Student: The target is ABC-three component system middle component 6 from Staphylococcaceae, possibly just one domain of it.

Target: MLIIDENSKPIDTIYYTAGCIMQCLKKESSESDEIYNTIRRNFNENLDFSTYLLALNFLFLIDKVMVDEKGILKCI

Starting antibody Fv: VH: QVQLKQSDAELVKPGASVKISCKASGYTFTSYFMHWVKQKPEQGLDWIGYIMPQTGSTKYNEKFKDKVTLTADKSSSTASMHLNSLTSEDSAVYFCKREDNKYDYWGQGTTLTVSS VL: DILMTQSHKFMSTSVGDRVSITCKASQDIDGFLAWYQQKPGRSPKVLIYSASNRATGVPDRFTGSGSGTDFTLTISNVQSEDLTDYFCQQLDSNVQTFGVGTKLELK

A model of the two together, with the target as the first chain:
Amino acid sequence: MLIIDENSKPIDTIYYTAGCIMQCLKKESSESDEIYNTIRRNFNENLDFSTYLLALNFLFLIDKVMVDEKGILKCI
Amino acid sequence: QVQLKQSDAELVKPGASVKISCKASGYTFTSYFMHWVKQKPEQGLDWIGYIMPQTGSTKYNEKFKDKVTLTADKSSSTASMHLNSLTSEDSAVYFCKREDNKYDYWGQGTTLTVSS
Amino acid sequence: DILMTQSHKFMSTSVGDRVSITCKASQDIDGFLAWYQQKPGRSPKVLIYSASNRATGVPDRFTGSGSGTDFTLTISNVQSEDLTDYFCQQLDSNVQTFGVGTKLELK
Repeated sequence: MLIIDENSKPIDTIYYTAGCIMQCLKKESSESDEIYNTIRRNFNENLDFSTYLLALNFLFLIDKVMVDEKGILKCI
Repeated sequence: QVQLKQSDAELVKPGASVKISCKASGYTFTSYFMHWVKQKPEQGLDWIGYIMPQTGSTKYNEKFKDKVTLTADKSSSTASMHLNSLTSEDSAVYFCKREDNKYDYWGQGTTLTVSS
Repeated sequence: DILMTQSHKFMSTSVGDRVSITCKASQDIDGFLAWYQQKPGRSPKVLIYSASNRATGVPDRFTGSGSGTDFTLTISNVQSEDLTDYFCQQLDSNVQTFGVGTKLELK
């Protein structure tokens, strides 16, 4: 549903990025660097790291992701 | 413009070690994974692994983990691959490669010949 | 790991013909697939990214199609410079895997 471009509001970019993170994690649990790299490769080449972290933090706050003791991110 | 310039071809003896380098320019070196790929004559491409230059974090294809060590020098924007205990099976062309949304950027390749 | 299979290592064609090279992924990779051309002694050059988008400077005669597990590179009106090697690569995962390649030869 969300479509983003250079004119998108910051909050819509965060929601889009959160969706991308969830799509990545449903296929494979990964380290944060790997997910950020995949999103830039496949979804948004212009994604800055701060927006990525906001999206990831949003997912933590709503209990959609967890991290294990090895630092691997997983879907809940 | 993104460029990856690799070190010159190497001719080495079995049992030796070698360092193949890849100097990056035209982008923020520390922000992107650098991958390494092996190509033997008349064979496909084998992924060796990647390094994240910002953190030094690495991931290796299991078949290469005891053969290869990847490093990155932020100050010179240079990624390096160290191969140890060389045998004739290590003779190949080795590429460094940076991921992108539309294109992968490839170094020109470094030919390694291991000869007794 | 995601296995990429190109069923034909060699394909014969004539200049002016239309040829299709296939690639099959061992699992659903959505549209995250690239096609490369590699000439002898050169590094691979991207032709198609995201299954169907031509890279800058790639002639219109190259088209990519497919999604999920089955992908096709089609070359219409084959030119003599097109008689070389073609590889697919999945980009769904940070572990990179490639097809073994298909060599396009003169019939």

Where is the site?

Tutor: It is a largely helical, charged surface including K27, D33, E34, N37, R40, R41 and N42, with E45 in a loop. Target residues carry no prefix; H: and L: mark the antibody's heavy and light chains, each numbered sequentially. Every structure and outcome here is computed, and none is confirmed by experiment.

Student: Is binding diminished in H:M52→Y/H:Y103→H?

Tutor: No, it is predicted to be enhanced, and this mutant becomes the running best. In CDR-H2, methionine only grazes D33, whereas tyrosine's broad ring rests against it. Position H:103 makes no lasting contact either way, so the tyrosine is the likelier cause, though it isn't tested alone.

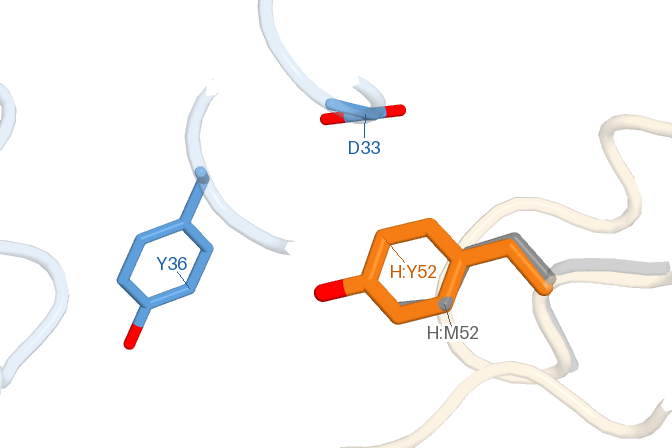
H:M52→Y near D33 and Y36, with the old side chain gray, the new one orange and target residues blue. Throughout, dashed lines are the polar contacts of just the one model drawn; the text counts only contacts that most of the models share.

Student: Is H:K59→N/L:D30→E/L:D92→Q a gain-of-affinity combination?

Tutor: No, predicted affinity drops sharply, and no reliable pose emerges. H:K59 forms a salt bridge with E34, while L:D30 and L:D92 pair with K27. Neutral amides at H:59 and L:92 cannot keep those charge pairings, a plausible cause.

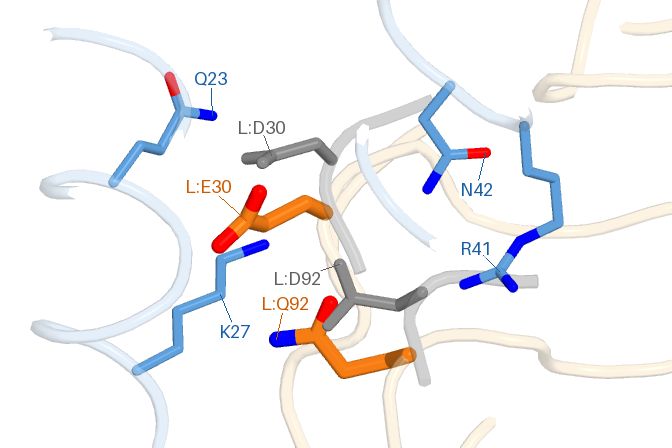
L:D92→Q/L:D30→E overlaid on the earlier pose, near Q23, K27, R41 and N42.

Student: Real talk, is H:E99→Q/L:S93→Y bad news?

Tutor: Yes, modelled binding suffers badly, leaving the pose uncertain. H:E99 in CDR-H3 hydrogen-bonds to N37 and pairs with R41, and glutamine lacks its charge. Tyrosine also adds bulk where L:S93 just brushes R41. Either could be responsible.

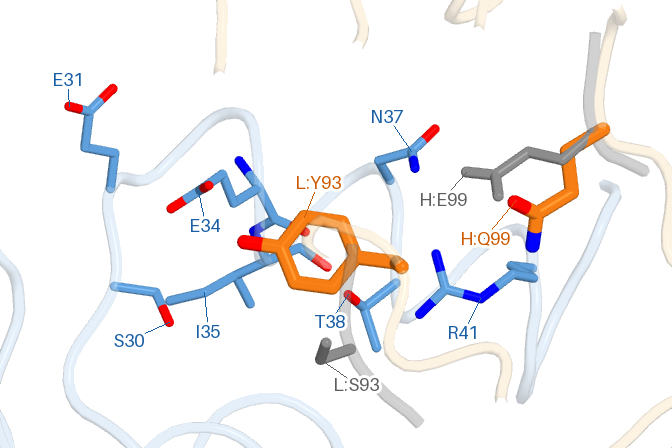
L:S93→Y/H:E99→Q overlaid on the earlier pose, near E34, N37, T38 and R41.

Student: Rate H:F33→A/L:D92→E as positive, negative or null.

Tutor: Strongly negative in the prediction, with no dependable placement. H:F33 in CDR-H1 lies across D33, E34 and N37, a surface too wide for alanine to cover. Glutamate keeps the charge facing K27, but its extra length may fit poorly.

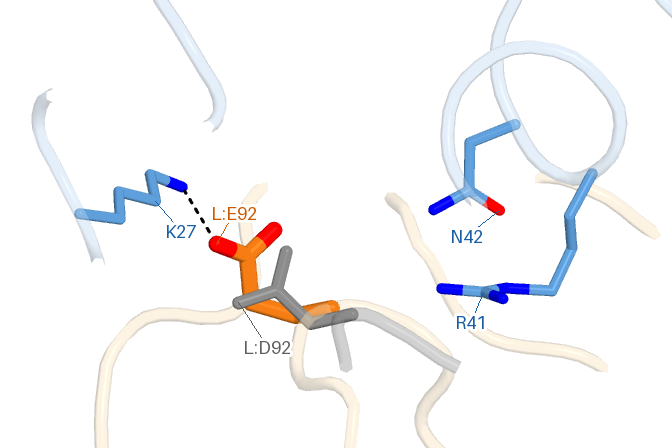
L:D92→E near K27, R41 and N42.

Student: Does H:Y50→N/L:L91→D/L:D92→E diminish binding?

Tutor: Yes, greatly, by prediction, and the complex is unresolved. H:Y50 leans on E34 and hydrogen-bonds to it; asparagine is much shorter. L:L91 in CDR-L3 nestles against R41 while its backbone bonds to R41 and N42. Aspartate offers complementary charge but may sacrifice that nonpolar fit, and L:D92 again lengthens beside K27.

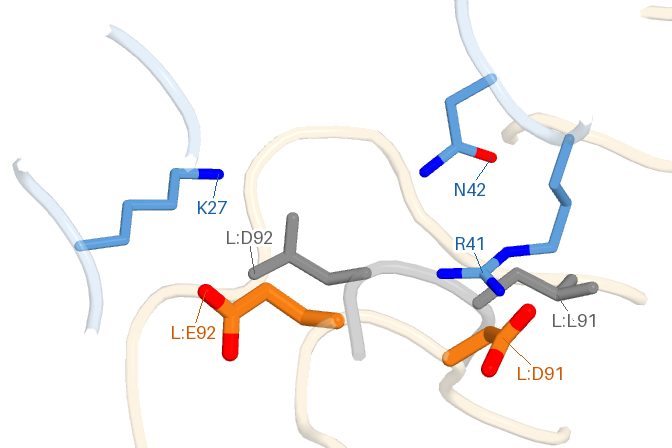
L:L91→D/L:D92→E overlaid on the earlier pose, near K27, R41 and N42.

Student: Does H:E99→W/L:D28→E/L:D92→H gain affinity?

Tutor: No, computed affinity falls steeply, without a trustworthy pose. L:D28 is marginal to the interface, but the other substitutions remove the acids paired with R41 and K27, which seems the likelier problem.

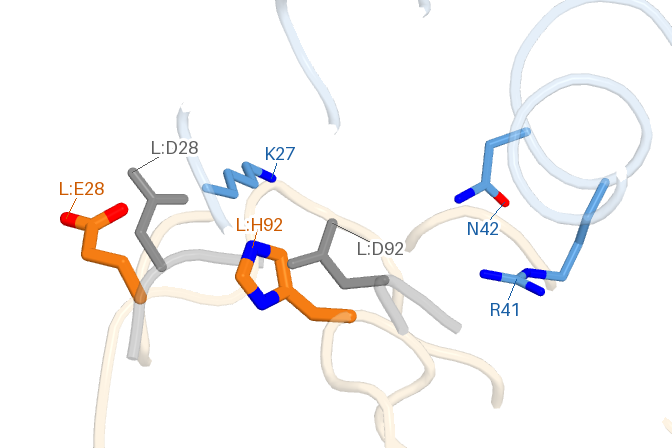
L:D92→H/L:D28→E overlaid on the earlier pose, near K27, R41 and N42.

Student: Is H:E99→W/L:F32→S bad news?

Tutor: Yes, very bad for predicted binding, and the docking is again uncertain. Bulky tryptophan replaces R41's charge partner, while serine strips away the CDR-L1 ring that sits against N42 and F43. Their effects can't be separated.

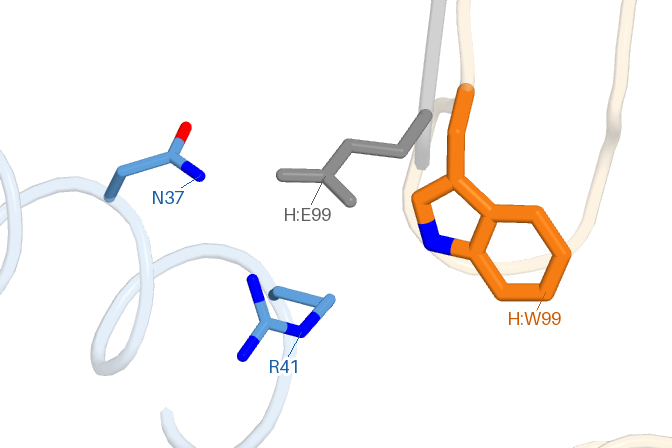
H:E99→W overlaid on the earlier pose, near N37 and R41.

Student: How would you rate H:F33→N/L:L91→W?

Tutor: Heavily negative, the prediction says, with no convincing arrangement. Asparagine gives up the ring spanning D33, E34 and N37, and tryptophan may crowd the space leucine fills beside R41.

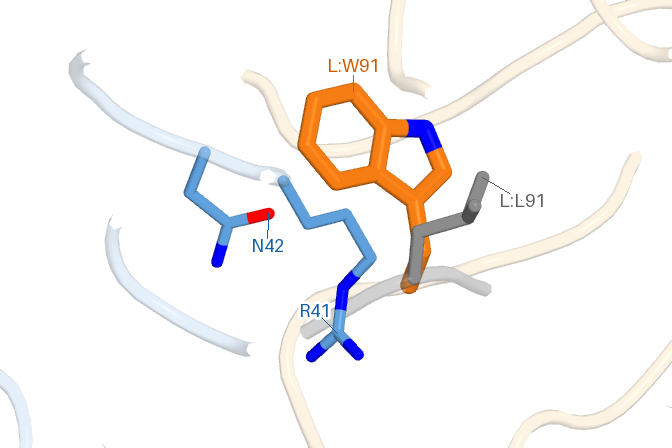
L:L91→W near R41 and N42.

Student: Is binding diminished in H:E99→D/H:D100→G/L:F32→H?

Tutor: No, predicted binding improves, making this the running best. The shorter H:D99 still engages N37 and R41, and L:H32 still meets N42 and F43. Glycine removes an acid close to E45, so relieved repulsion may explain the gain. It comes despite losing H:Y50's packing against E34 and a salt bridge between H:K102 and E45.

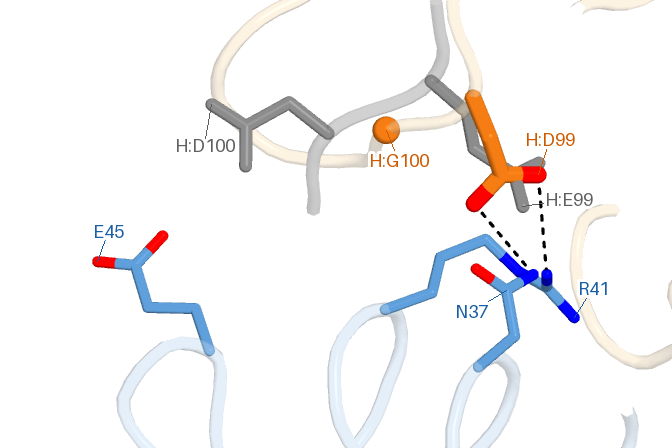
H:E99→D/H:D100→G near N37, R41 and E45.

Student: Is H:S57→N/H:N101→K/L:H32→Y a gain in affinity?

Tutor: No, a large predicted loss. H:N57 adds a hydrogen bond to D33, but lysine at H:101 lies against E45, abandoning asparagine's packing and hydrogen bond to R41's backbone. L:Y32 keeps N42 but loses F43, and L:S93's backbone bond to R41 disappears. The loosened hold around R41 may be the cost.

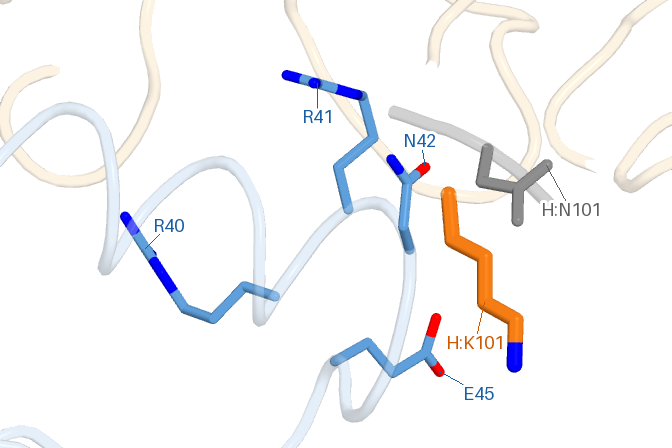
H:N101→K near R40, R41, N42 and E45.

Student: Real talk, does H:S31→N/L:H32→F hurt?

Tutor: No, modelled binding is about the same, so the running best stays. H:31 bonds to R40 through its backbone, which asparagine preserves, and phenylalanine meets N42 and F43 as histidine does. L:S93's bond to R41 goes here too, suggesting it is dispensable.

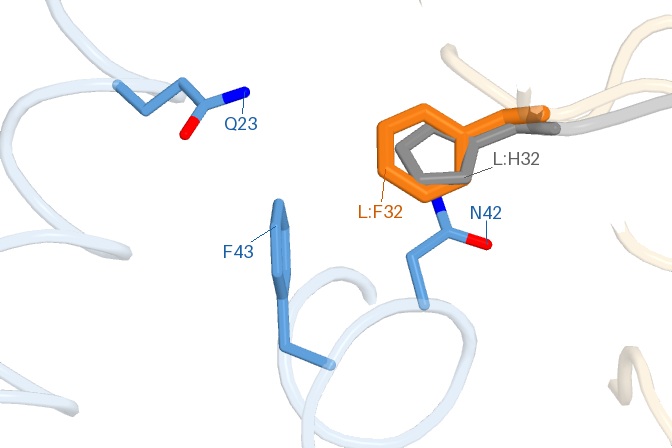
L:H32→F near Q23, N42 and F43.

Student: Rate H:N101→R/H:K102→E/L:Q96→L.

Tutor: Positive in the prediction, and it becomes the running best. Arginine keeps the bond to R41's backbone, adds one to N42's, and stretches along R41, N42 and E45. Unlike lysine, it has a flat tip that can bridge neighboring carbonyls. H:E102 bonds to E45 through its backbone, despite their like charges, and L:L96 newly settles against R41. H:Y32 and H:F33 gain packing, while H:D99 releases N37 and R41, and H:S31 loses its bond to R40. No substitution can claim sole credit.

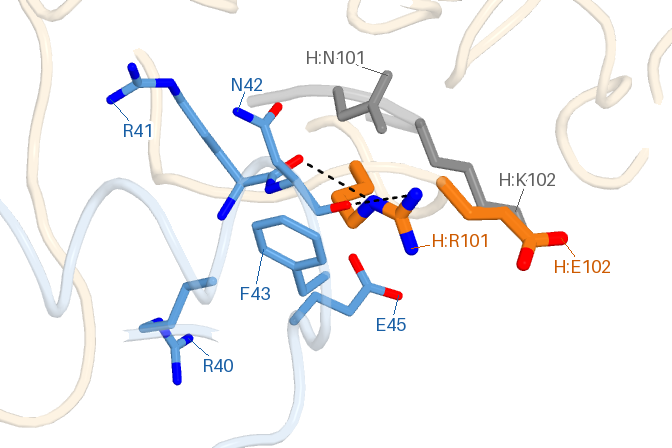
H:N101→R/H:K102→E near R40, R41, N42, F43 and E45.

Student: Does H:Y52→A/L:D30→Q/L:H32→F diminish binding?

Tutor: Yes, severely, as modelled. H:Y52 by now covers D33, Y36 and F49, and alanine holds none of them. L:Q30 trades the K27 salt bridge for a hydrogen bond to Q23. L:F32 regains F43 and H:D99 recovers its partners, but that isn't enough. Losing the tyrosine is my main suspect, since phenylalanine at L:32 is tolerated earlier.

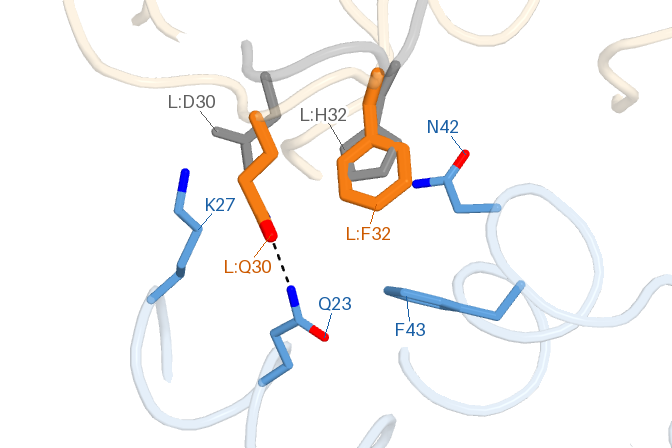
L:H32→F/L:D30→Q near Q23, K27, N42 and F43.

Student: Is H:S31→D/L:V95→P a gain-of-affinity pair?

Tutor: Yes, predicted affinity improves, and it becomes the running best. H:31 only skims Y36 and R40 before and after, and L:95 makes no stable contact. H:K59 gains a salt bridge with E31, while L:D30 loses its bridge to K27, and some packing against D33 and K27 goes. The contacts don't clearly explain the gain; proline might stiffen CDR-L3.

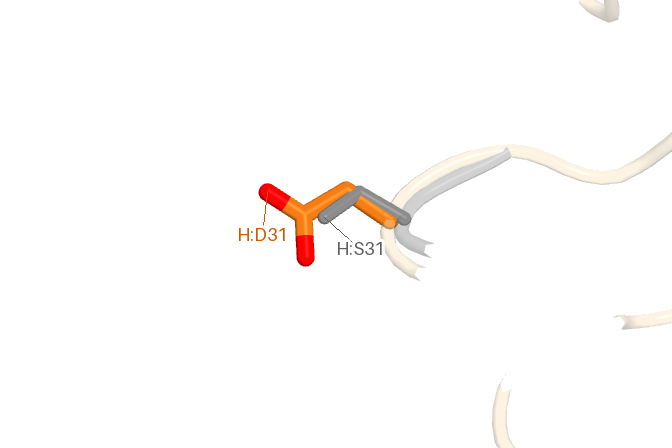
H:S31→D, with no target residue close enough to be drawn.

Student: Is H:Y50→Q/H:Y52→W/L:L91→D bad news?

Tutor: Yes, computed binding collapses, and no credible pose remains. Glutamine removes the ring that bonds to E34 and rests on N37. Tryptophan may overfill the spot by Y36 and F49, and aspartate again displaces the leucine beside R41.

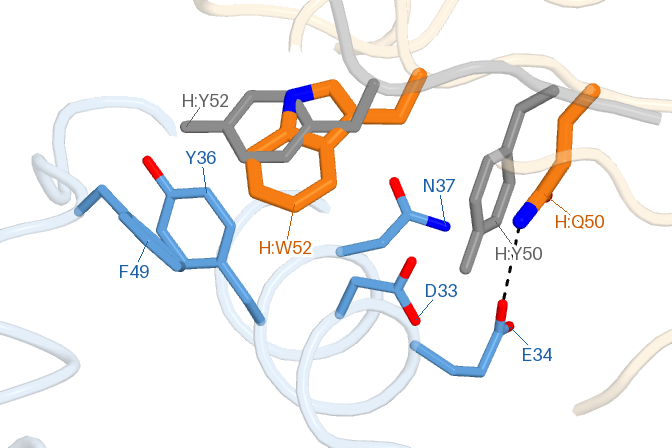
H:Y52→W/H:Y50→Q near D33, E34, Y36, N37 and F49.

Student: Which design is best overall?

Tutor: The one carrying H:S31→D/H:M52→Y/H:E99→D/H:D100→G/H:N101→R/H:K102→E/H:Y103→H/L:F32→H/L:V95→P/L:Q96→L. It is predicted to bind far better than the start, with a confidently modelled interface.

Final design: VH: QVQLKQSDAELVKPGASVKISCKASGYTFTDYFMHWVKQKPEQGLDWIGYIYPQTGSTKYNEKFKDKVTLTADKSSSTASMHLNSLTSEDSAVYFCKRDGREHDYWGQGTTLTVSS VL: DILMTQSHKFMSTSVGDRVSITCKASQDIDGHLAWYQQKPGRSPKVLIYSASNRATGVPDRFTGSGSGTDFTLTISNVQSEDLTDYFCQQLDSNPLTFGVGTKLELK

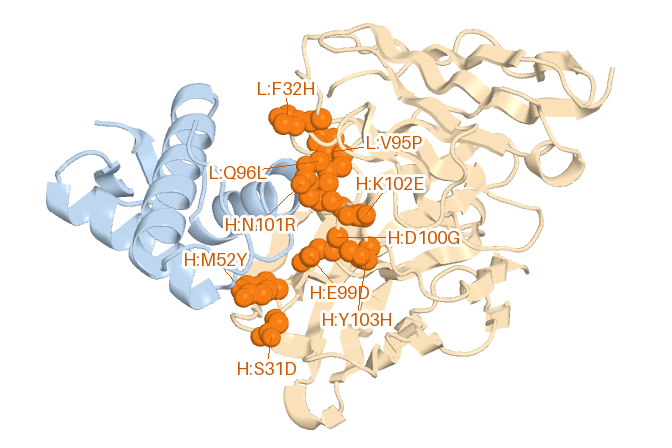
The whole final complex, with the target pale blue, the binder pale orange and side chains that differ from the start as orange spheres.

Student: What does this target want from a binder?

Tutor: The predictions favor aromatic rings along the helix: H:Y32, H:F33, H:Y50 and H:Y52 cover Y36, N37, R40 and F49, with H:Y50 bonding to E34. Around R41 and N42, they favor leucines at L:91 and L:96, histidine or phenylalanine at L:32, and arginine at H:101 to reach the target's backbone. Favored charge pairs are L:D92 with K27, H:K59 with E31, and an acid at H:99, which ends up paired with R40.

They disfavor mutants that shrink those rings, neutralize H:99, or replace L:L91 or L:D92. Acids near E45 are ambiguous: one improvement removes one, and another adds one. Because the substitutions come in groups, each positional preference remains an inference.